Mutations in a minibinder designed against DNA polymerase III subunit delta

The starting design is a 63-residue minibinder that lays its second and third helices against a helical face of DNA polymerase III subunit delta from Candidatus Levybacteria. All structures here are predicted, and each verdict on binding comes from scoring their interfaces, not from measurement.

Target sequence: MQSIIVIGKSQGERHKQALALCEGIDGFDIRVIESEKAIGIDEIRTLRQTILLTPLKGVRRAFVIHATEGMTIQAQNAFLKTLEEPPVHALLIITASSKDIFLPTVLSRCHIRLIKQEDQSEKIIKLDQSNEFILSLMSKDLKKSLKIAQDFGKTKQETLAFTEQSMQSLQVFLHEGWGKRDRISLISCVDALKNLQDAYVLLSTTNVNPRFILEAVLLRLPQTN

Starting binder: QEFRREDIEEALEEVEDEEKKELLEKLLEAYDQMEEFKKINKNSEVAKWFKDMIKQLAELVIE

Folding the sequences together gives this model.
């Protein structure tokens, strides 16, 4: 676990949780990055150069980025390669008040930790489960996909969150180049986009059973394979 | 440099491959559905995500 986003409404609690994740790392090897404004590309470029340096005291180094005022789109894009493949000795922690400030491409490269005491209404939805949903659509594993619909279609709120995570996973899959230009995958991705749109709209505007909506999405995909 | 419906329409006129045309038509449908959804949910961050994904897919199709 090398790239983590900590979400909570209290800056003090975010900082406290970030330091707890740095347990066992010497204080000289913990770098805190913050700004009075949004974290910009200059801060990320400096971090990228600094992160290559070996730890002074221990075997690991931690970088805690407080995005209290946000992180610019340019900074987020500049950070993607580092978030994907951080140096083996580096622990990256980004803190923010809301996950909505982050691009889906950033969110998909990080483990998201919600501070439970501030938000007890929703558990952390693992990106590997969202990726499993997208991969099931592309692999034609109907049994696995129907189980996912059963597991995540229990409540409207849970199903909406899973649909949002699935859209984020699809965007990461496209950005990562997922095997590049597999024409069959491209058709499946377009169909997945349209069906995730339909699912999200139906969940947002109706009281139809959430599991049924997820199952309907799975039954329609892919039509041109 | 804002991605628009017209950008997909222009690609449709330039592309000769029928499979690529079909994919671009599906993306145009997705774009129109996104615009309709925005009428229902005025401040949706989800609409921004759909627009970005449609753009990415259109670029991949044209490649």
């Amino acid at each position: 676990m090398q790239s983590i986003i900590v979400i909570g409404k209290s800056q003090g609690e975010r900082h406290k949780q970030a330091l707890a994740l740095c347990e066992g790392i010497d204080g000289f090897d913990i770098r805190v990055i913050e700004s009075e404004k949004a974290i910009g590309i200059d801060e990320i470029r400096t971090l990228r150069q600094t992160i290559l340096l070996t730890p002074l005291k221990g075997v690991r180094r931690a970088f805690v980025i407080h995005a209290t005022e946000g992180m610019t789109i340019q900074a987020q894009n500049a950070f993607l390669k580092t978030l994907e493949e951080p140096p083996v000795h580096a622990l990256l922690i980004i803190t923010a008040s809301s996950k909505d400030i982050f691009l889906p491409t950033v969110l998909s490269r990080c483990h998201i930790r919600l501070i439970k005491q501030e938000d007890q209404s929703e558990k952390i939805i693992k990106l590997d489960q969202s990726n499993e949903f997208i991969l099931s659509l592309m692999s034609k594993d109907l049994k696995k996909s129907l189980k996912i619909a059963q597991d995540f279609g229990k409540t409207k709120q849970e199903t909406l969150a899973f649909t949002e995570q699935s859209m984020q996973s699809l965007q990461v899959f496209l950005h990562e180049g997922w095997g590049k230009r597999d024409r069959i995958s491209l058709i499946s991705c377009v169909d997945a986009l349209k069906n995730l749109q339909d699912a999200y709209v139906l969940l947002s505007t109706t009281n139809v059973n959430p599991r049924f909506i997820l199952e309907a999405v799975l039954l329609r995909l892919p039509q041109t394979n | 440099q804002e991605f628009r419906r017209e950008d997909i329409e222009e690609a449709l006129e330039e592309v000769e491959d029928e499979e690529k045309k079909e994919l671009l038509e599906k993306l145009l449908e997705a774009y129109d559905q996104m615009e309709e959804f925005k009428k229902i949910n005025k401040n949706s961050e989800v609409a921004k995500w759909f627009k970005d994904m449609i753009k990415q897919l259109a670029e991949l199709v044209i490649e």

On binder helix 2, Leu23 and Leu27 meet a nonpolar patch around target Val190. Binder Glu19, Lys26 and Glu29 form salt bridges with target Arg183, Asp191 and Lys194, respectively. Further along, binder Gln33 hydrogen-bonds to target Asp198, and binder Phe37 covers target Tyr200, Val201 and Ser204. Helix 3 presents Val46, Trp49, Phe50, Met53, Leu57, Leu60 and Val61 to a largely hydrophobic strip running from target Met167 to Leu186.

Each new design is made from, and compared with, the best so far, called the incumbent. Mutations always refer to the binder.

Design 1. K26A, E29Q and F50K together score far below the incumbent. No reliable pose is predicted. The helix 2 mutations remove the charges that pair with target Asp191 and Lys194, while F50K puts a charge on helix 3 where a ring lay among target Met167, Leu193, Leu196 and Gln197. Lost salt bridges and a buried lysine are both plausible costs, but cannot be separated.

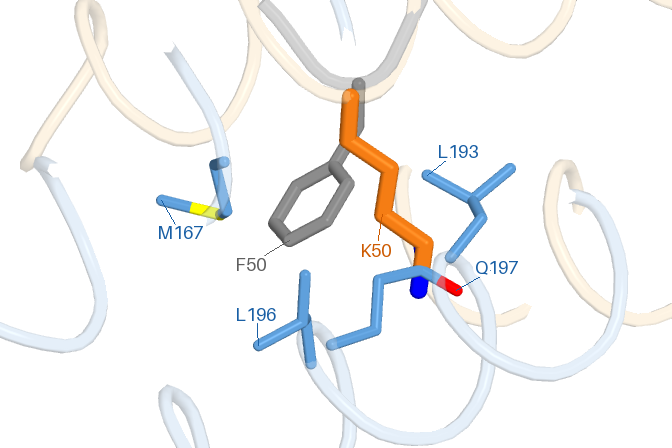
F50K overlaid on the earlier pose near target Met167, Leu193, Leu196 and Gln197, with the old side chain gray, the new one orange and target residues blue. In every panel, a dashed line is a polar contact in that particular model; the text follows the consensus of the predictions, so the two can differ.

Design 2. E36Y scores level with the incumbent and is not kept. Neither glutamate nor tyrosine at this helix 2 position makes a lasting contact with the target, which probably explains why so different a side chain matters so little.

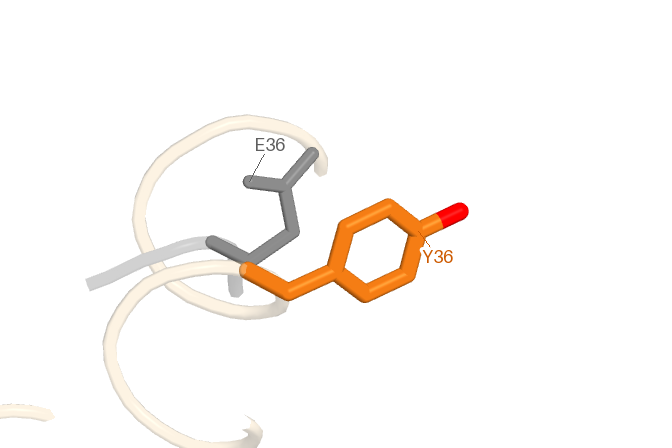
E36Y, with no target residue near enough to be drawn.

Design 3. V61E is strongly disfavored by the calculation. Val61, near the end of helix 3, rests against target Leu186; with glutamate, the complex cannot be modelled with confidence. A carboxylate is likely a poor neighbor for this leucine, which offers nothing to compensate for displaced water.

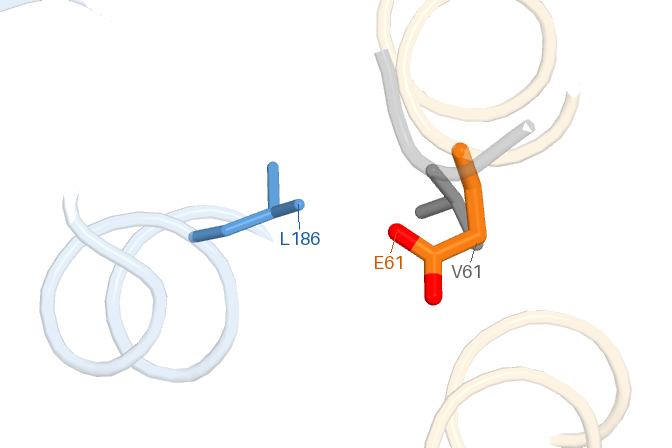
V61E overlaid on the earlier pose, beside target Leu186.

Design 4. L57F scores below the incumbent. On helix 3, the ring retains the leucine's contacts with target Leu174, Cys189, Val190 and Leu193 and adds Leu186. Binder Trp49 trades target Gln168 for Gln171, with a hydrogen bond, and binder Leu60 reaches target Trp178. These gains do not explain the decline; the ring may be too bulky for the space.

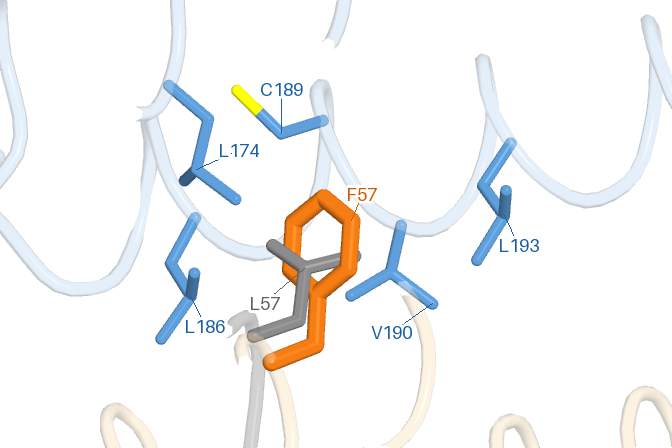
L57F among target Leu174, Leu186, Cys189, Val190 and Leu193.

Design 5. With Q33V, the design scores far below the incumbent. Valine still lies against target Gln197 but cannot make the glutamine's hydrogen bond to target Asp198, and a new contact between binder Leu60 and target Trp178 does not compensate. The lost bond is a likely cause, perhaps compounded by valine's weaker tendency to form helix.

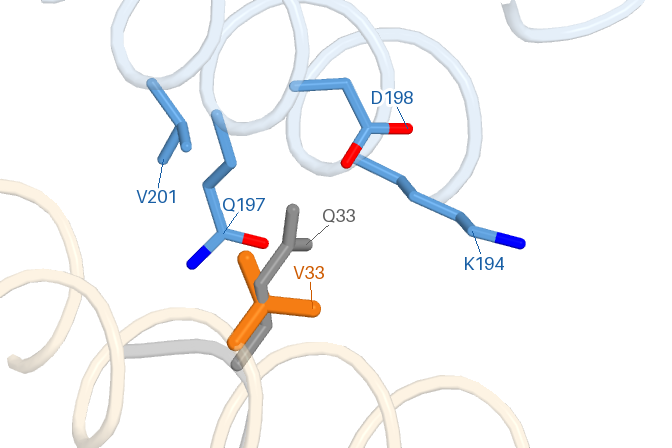
Q33V near target Lys194, Gln197, Asp198 and Val201.

Design 6. F37I is favored by the calculation and becomes the incumbent. Isoleucine keeps target Tyr200 and Val201, gives up Ser204 and gains Gln197, while binder Ile40, a turn further along helix 2, now meets target Val201. The compact side chain may let this end of the helix settle more snugly.

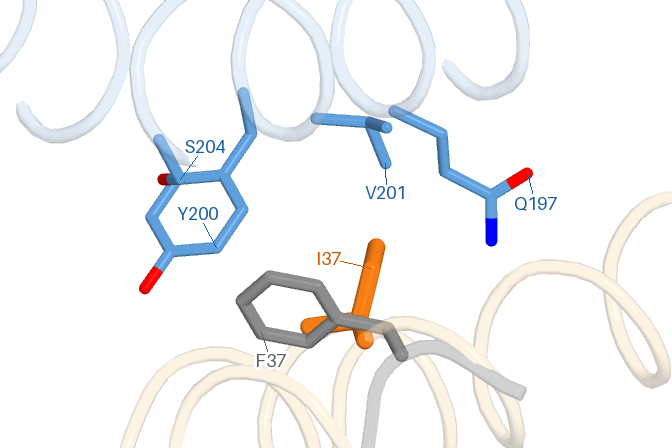
F37I with target Gln197, Tyr200, Val201 and Ser204.

Design 7. E45S leaves the score essentially unchanged. Glu45, on helix 3, has no persistent partner on the target. Ser45 is modelled with a backbone hydrogen bond to target Glu34, outside the main site, but this brings no evident advantage and the glutamate stays.

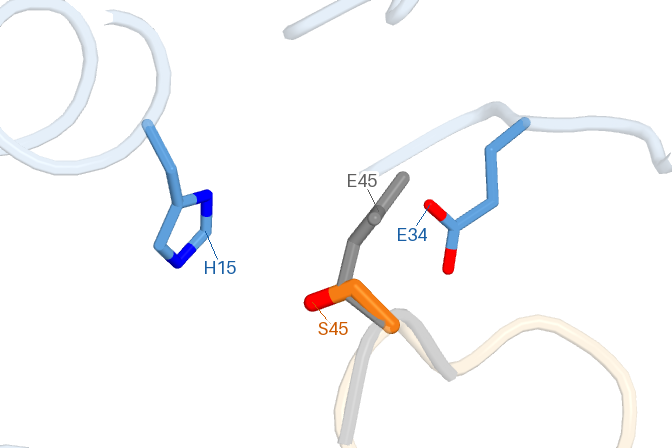
E45S near target His15 and Glu34, with the old binder overlaid on the new pose.

Design 8. L57A scores on a par with the incumbent, which is retained. Alanine only grazes target Leu174, Leu186 and Val190, giving up most of the leucine's packing. Alongside L57F, this suggests that the position tolerates empty space more readily than extra bulk.

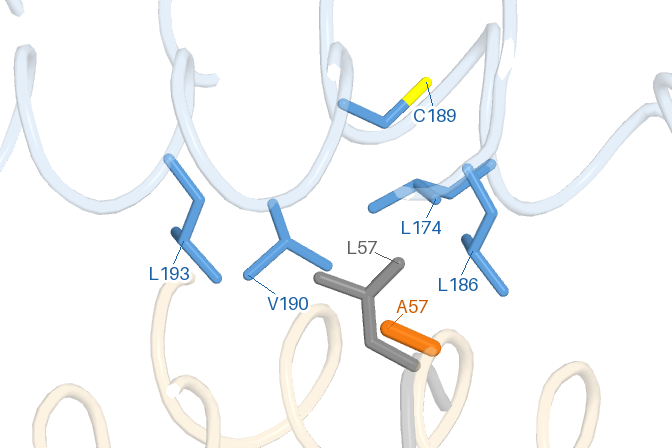
L57A facing target Leu174, Leu186, Cys189, Val190 and Leu193.

Design 9. L23G is neither favored nor disfavored, and is not adopted. Leucine on helix 2 covers target Leu186, Ile187 and Val190, whereas glycine merely brushes the last two. Binder Trp49 also exchanges target Glu164 for Gln171. Despite its hydrophobic setting, Leu23 appears to add little to predicted binding.

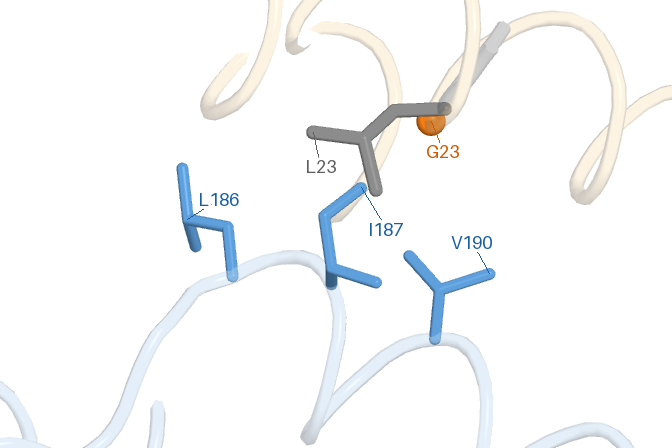
L23G opposite target Leu186, Ile187 and Val190.

Design 10. For L60I, the score is about that of the incumbent, so leucine remains. Both isomers touch target Trp178 and Leu186 from helix 3, consistent with a site indifferent to branching. Elsewhere, binder Trp49 gains target Gln171, and binder Lys26 comes close to the like-charged target Lys194.

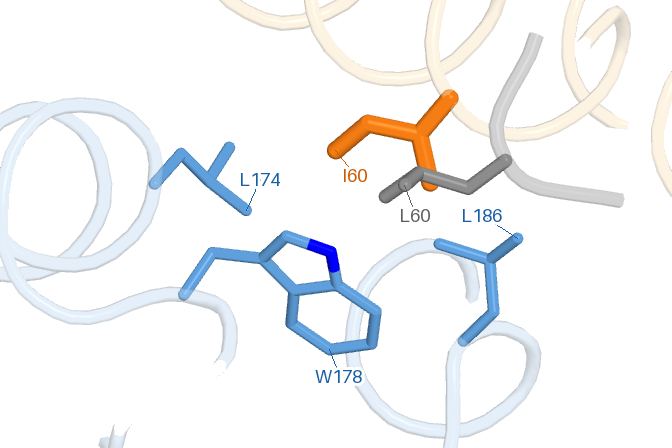
L60I near target Leu174, Trp178 and Leu186.

Design 11. L23E scores far below the incumbent. The prediction no longer settles on a dependable pose. Since glycine is tolerated here, losing the leucine is an unlikely explanation. The cost more probably comes from placing a charge against target Leu186, Ile187 and Val190.

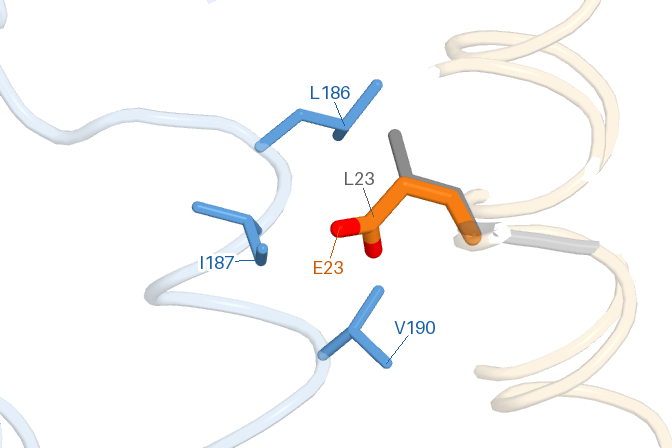
L23E overlaid on the earlier pose, with target Leu186, Ile187 and Val190.

Design 12. The combination K26F, E29L and L60F is heavily disfavored. Its placement on the target is uncertain. Hydrophobic side chains replace the binder's partners for target Asp191 and Lys194, and a larger ring replaces the leucine beside target Trp178 and Leu186. As in design 1, both salt bridges are removed, which is suggestive, but no single mutation can be blamed.

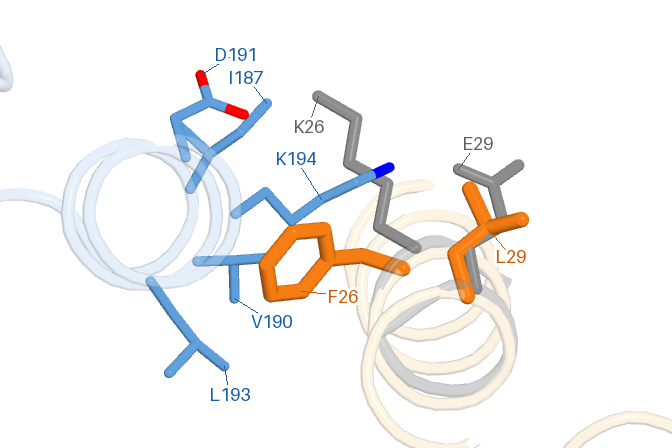
K26F and E29L overlaid on the earlier pose, with target Ile187, Val190, Asp191, Leu193 and Lys194.

Design 13. W49T, Q56I and L60Q, all on helix 3, together score above the incumbent and are carried forward. Where tryptophan spanned target Glu164, Met167 and Gln168, threonine meets Met167 and Gln171. Gln56 only skimmed target Gln171 and Leu174, whereas isoleucine sits against Leu174 and His175. Gln60 keeps target Leu186 but releases Trp178. Less bulk at 49 and better nonpolar cover at 56 could both help, though the gain belongs to the set.

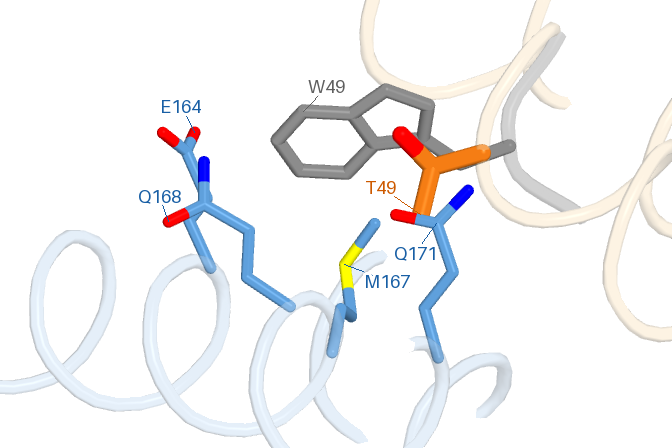
W49T with target Glu164, Met167, Gln168 and Gln171.

Design 14. I37W scores below the new incumbent. Tryptophan keeps target Tyr200 and Val201 and hydrogen-bonds to Ser204, but loses Gln197, and binder Ile40 parts from target Thr205. Both aromatic residues tried here trail isoleucine, suggesting that a large ring hinders close approach by more than a hydrogen bond can repay.

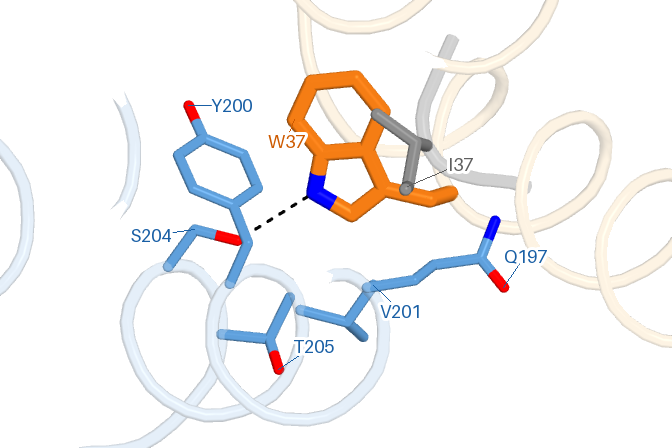
I37W near target Gln197, Tyr200, Val201, Ser204 and Thr205.

Design 15. L23M makes no appreciable difference to the score and is set aside. Methionine covers target Leu186, Ile187 and Val190 just as leucine does. This fits a position that is relaxed about size but sensitive to an acidic side chain.

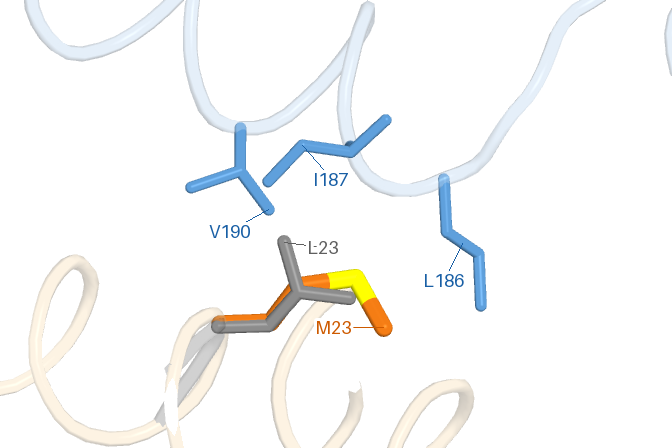
L23M with target Leu186, Ile187 and Val190, the old binder overlaid on the new pose.

Design 16. The calculation strongly disfavors L27Y. Leu27, on helix 2, contacts target Val190, and the tyrosine variant yields no trustworthy arrangement of the two chains. There are thus no new contacts to interpret, but a large ring with a polar tip may not fit this nonpolar spot.

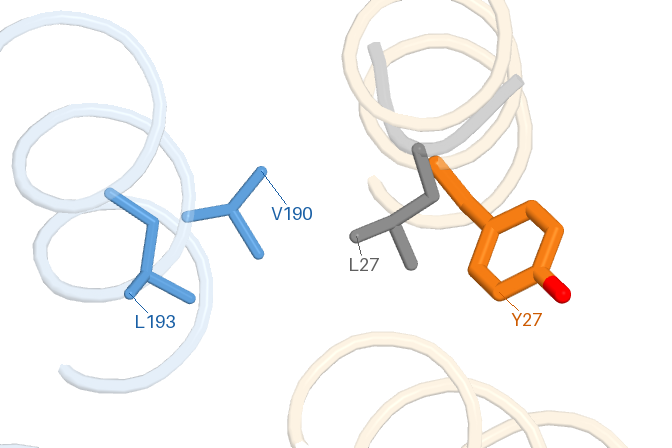
L27Y near target Val190 and Leu193.

Design 17. L27F, A30L and F50Y jointly score far below the incumbent. Phe27 still meets target Val190. Leu30 keeps the backbone hydrogen bond to target Gln197 and adds contact with Leu193 and Lys194. Tyr50 preserves the phenylalanine's packing and hydrogen-bonds to the backbone of target Leu196 and Gln197. Binder Leu57 gains target Leu186, but binder Leu23 loses target Ile187 and Val190, and the salt bridge from binder Glu29 to target Lys194 breaks. The combined bulk may displace helix 2.

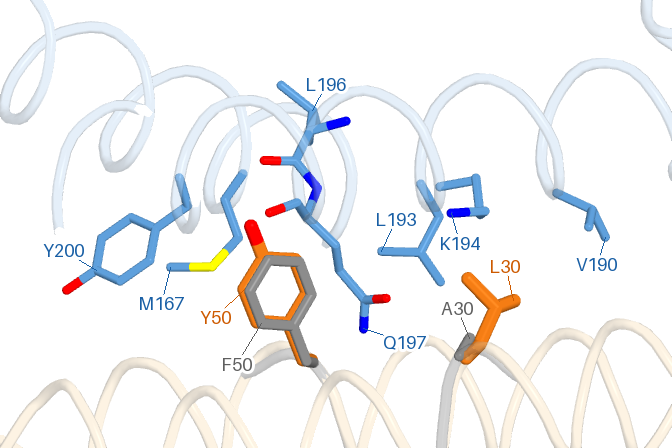
F50Y and A30L with target Met167, Val190, Leu193, Lys194, Leu196, Gln197 and Tyr200.

Design 18. With K26H, I37L and Q60R, the score falls far below the incumbent's. His26 only grazes target Val190 and Thr224, losing the lysine's contact with Lys194 and salt bridge to Asp191. Leu37 keeps target Tyr200 and Val201 but not Gln197. Arg60 stays against target Leu186 and adds a hydrogen bond to the backbone of Leu174. The lost salt bridge is again a candidate cause, though not an isolated one.

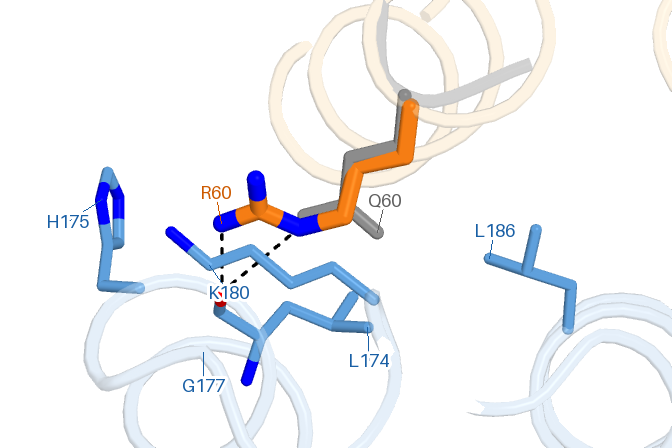
Q60R near target Leu174, His175, Gly177, Lys180 and Leu186, with the old binder overlaid on the new pose.

Design 13 is the best overall. It carries F37I, W49T, Q56I and L60Q, scores above the starting design and has a confidently predicted interface.

Final binder: QEFRREDIEEALEEVEDEEKKELLEKLLEAYDQMEEIKKINKNSEVAKTFKDMIKILAEQVIE

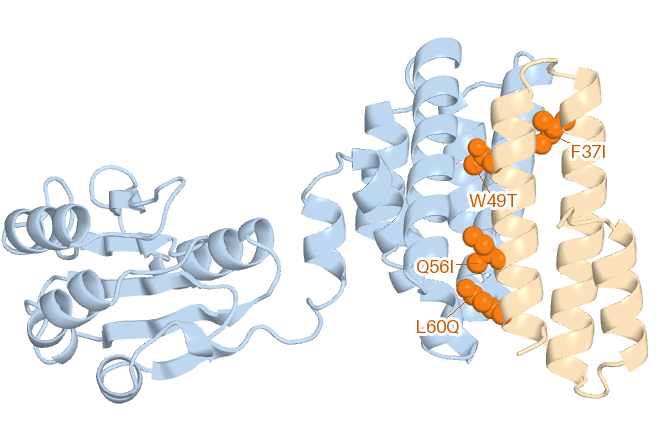
The final complex, with the target pale blue, the binder pale orange and side chains that differ from the start as orange spheres.

On this target, the predictions favor a hydrophobic center of modest bulk, bordered by matched polar groups. Binder Val46, Phe50, Met53 and Leu57 cover the strip that includes target Met167, Leu170, Leu174, Leu193 and Leu196, although position 57 also accepts alanine. Binder Leu27 lies against target Val190, and position 37 does best with isoleucine against target Gln197, Tyr200 and Val201. Thr49, Ile56 and Gln60 are favored as a set, in a model where binder Asp52 also hydrogen-bonds to target Gln171 and His175.

Along helix 2, the predictions favor glutamine at 33 for its hydrogen bond to target Asp198. They also support keeping binder Lys26 and Glu29 opposite target Asp191 and Lys194, though these were changed only in combinations. Positions 36 and 45 tolerate the substitutions tried, and 23 accepts glycine or methionine. The changes to avoid are glutamate at 23 or 61, beside target Leu186, and aromatic rings at 27, 37 or 57. Added contacts alone are a poor guide to predicted binding here, since several larger side chains gain them in designs that score lower.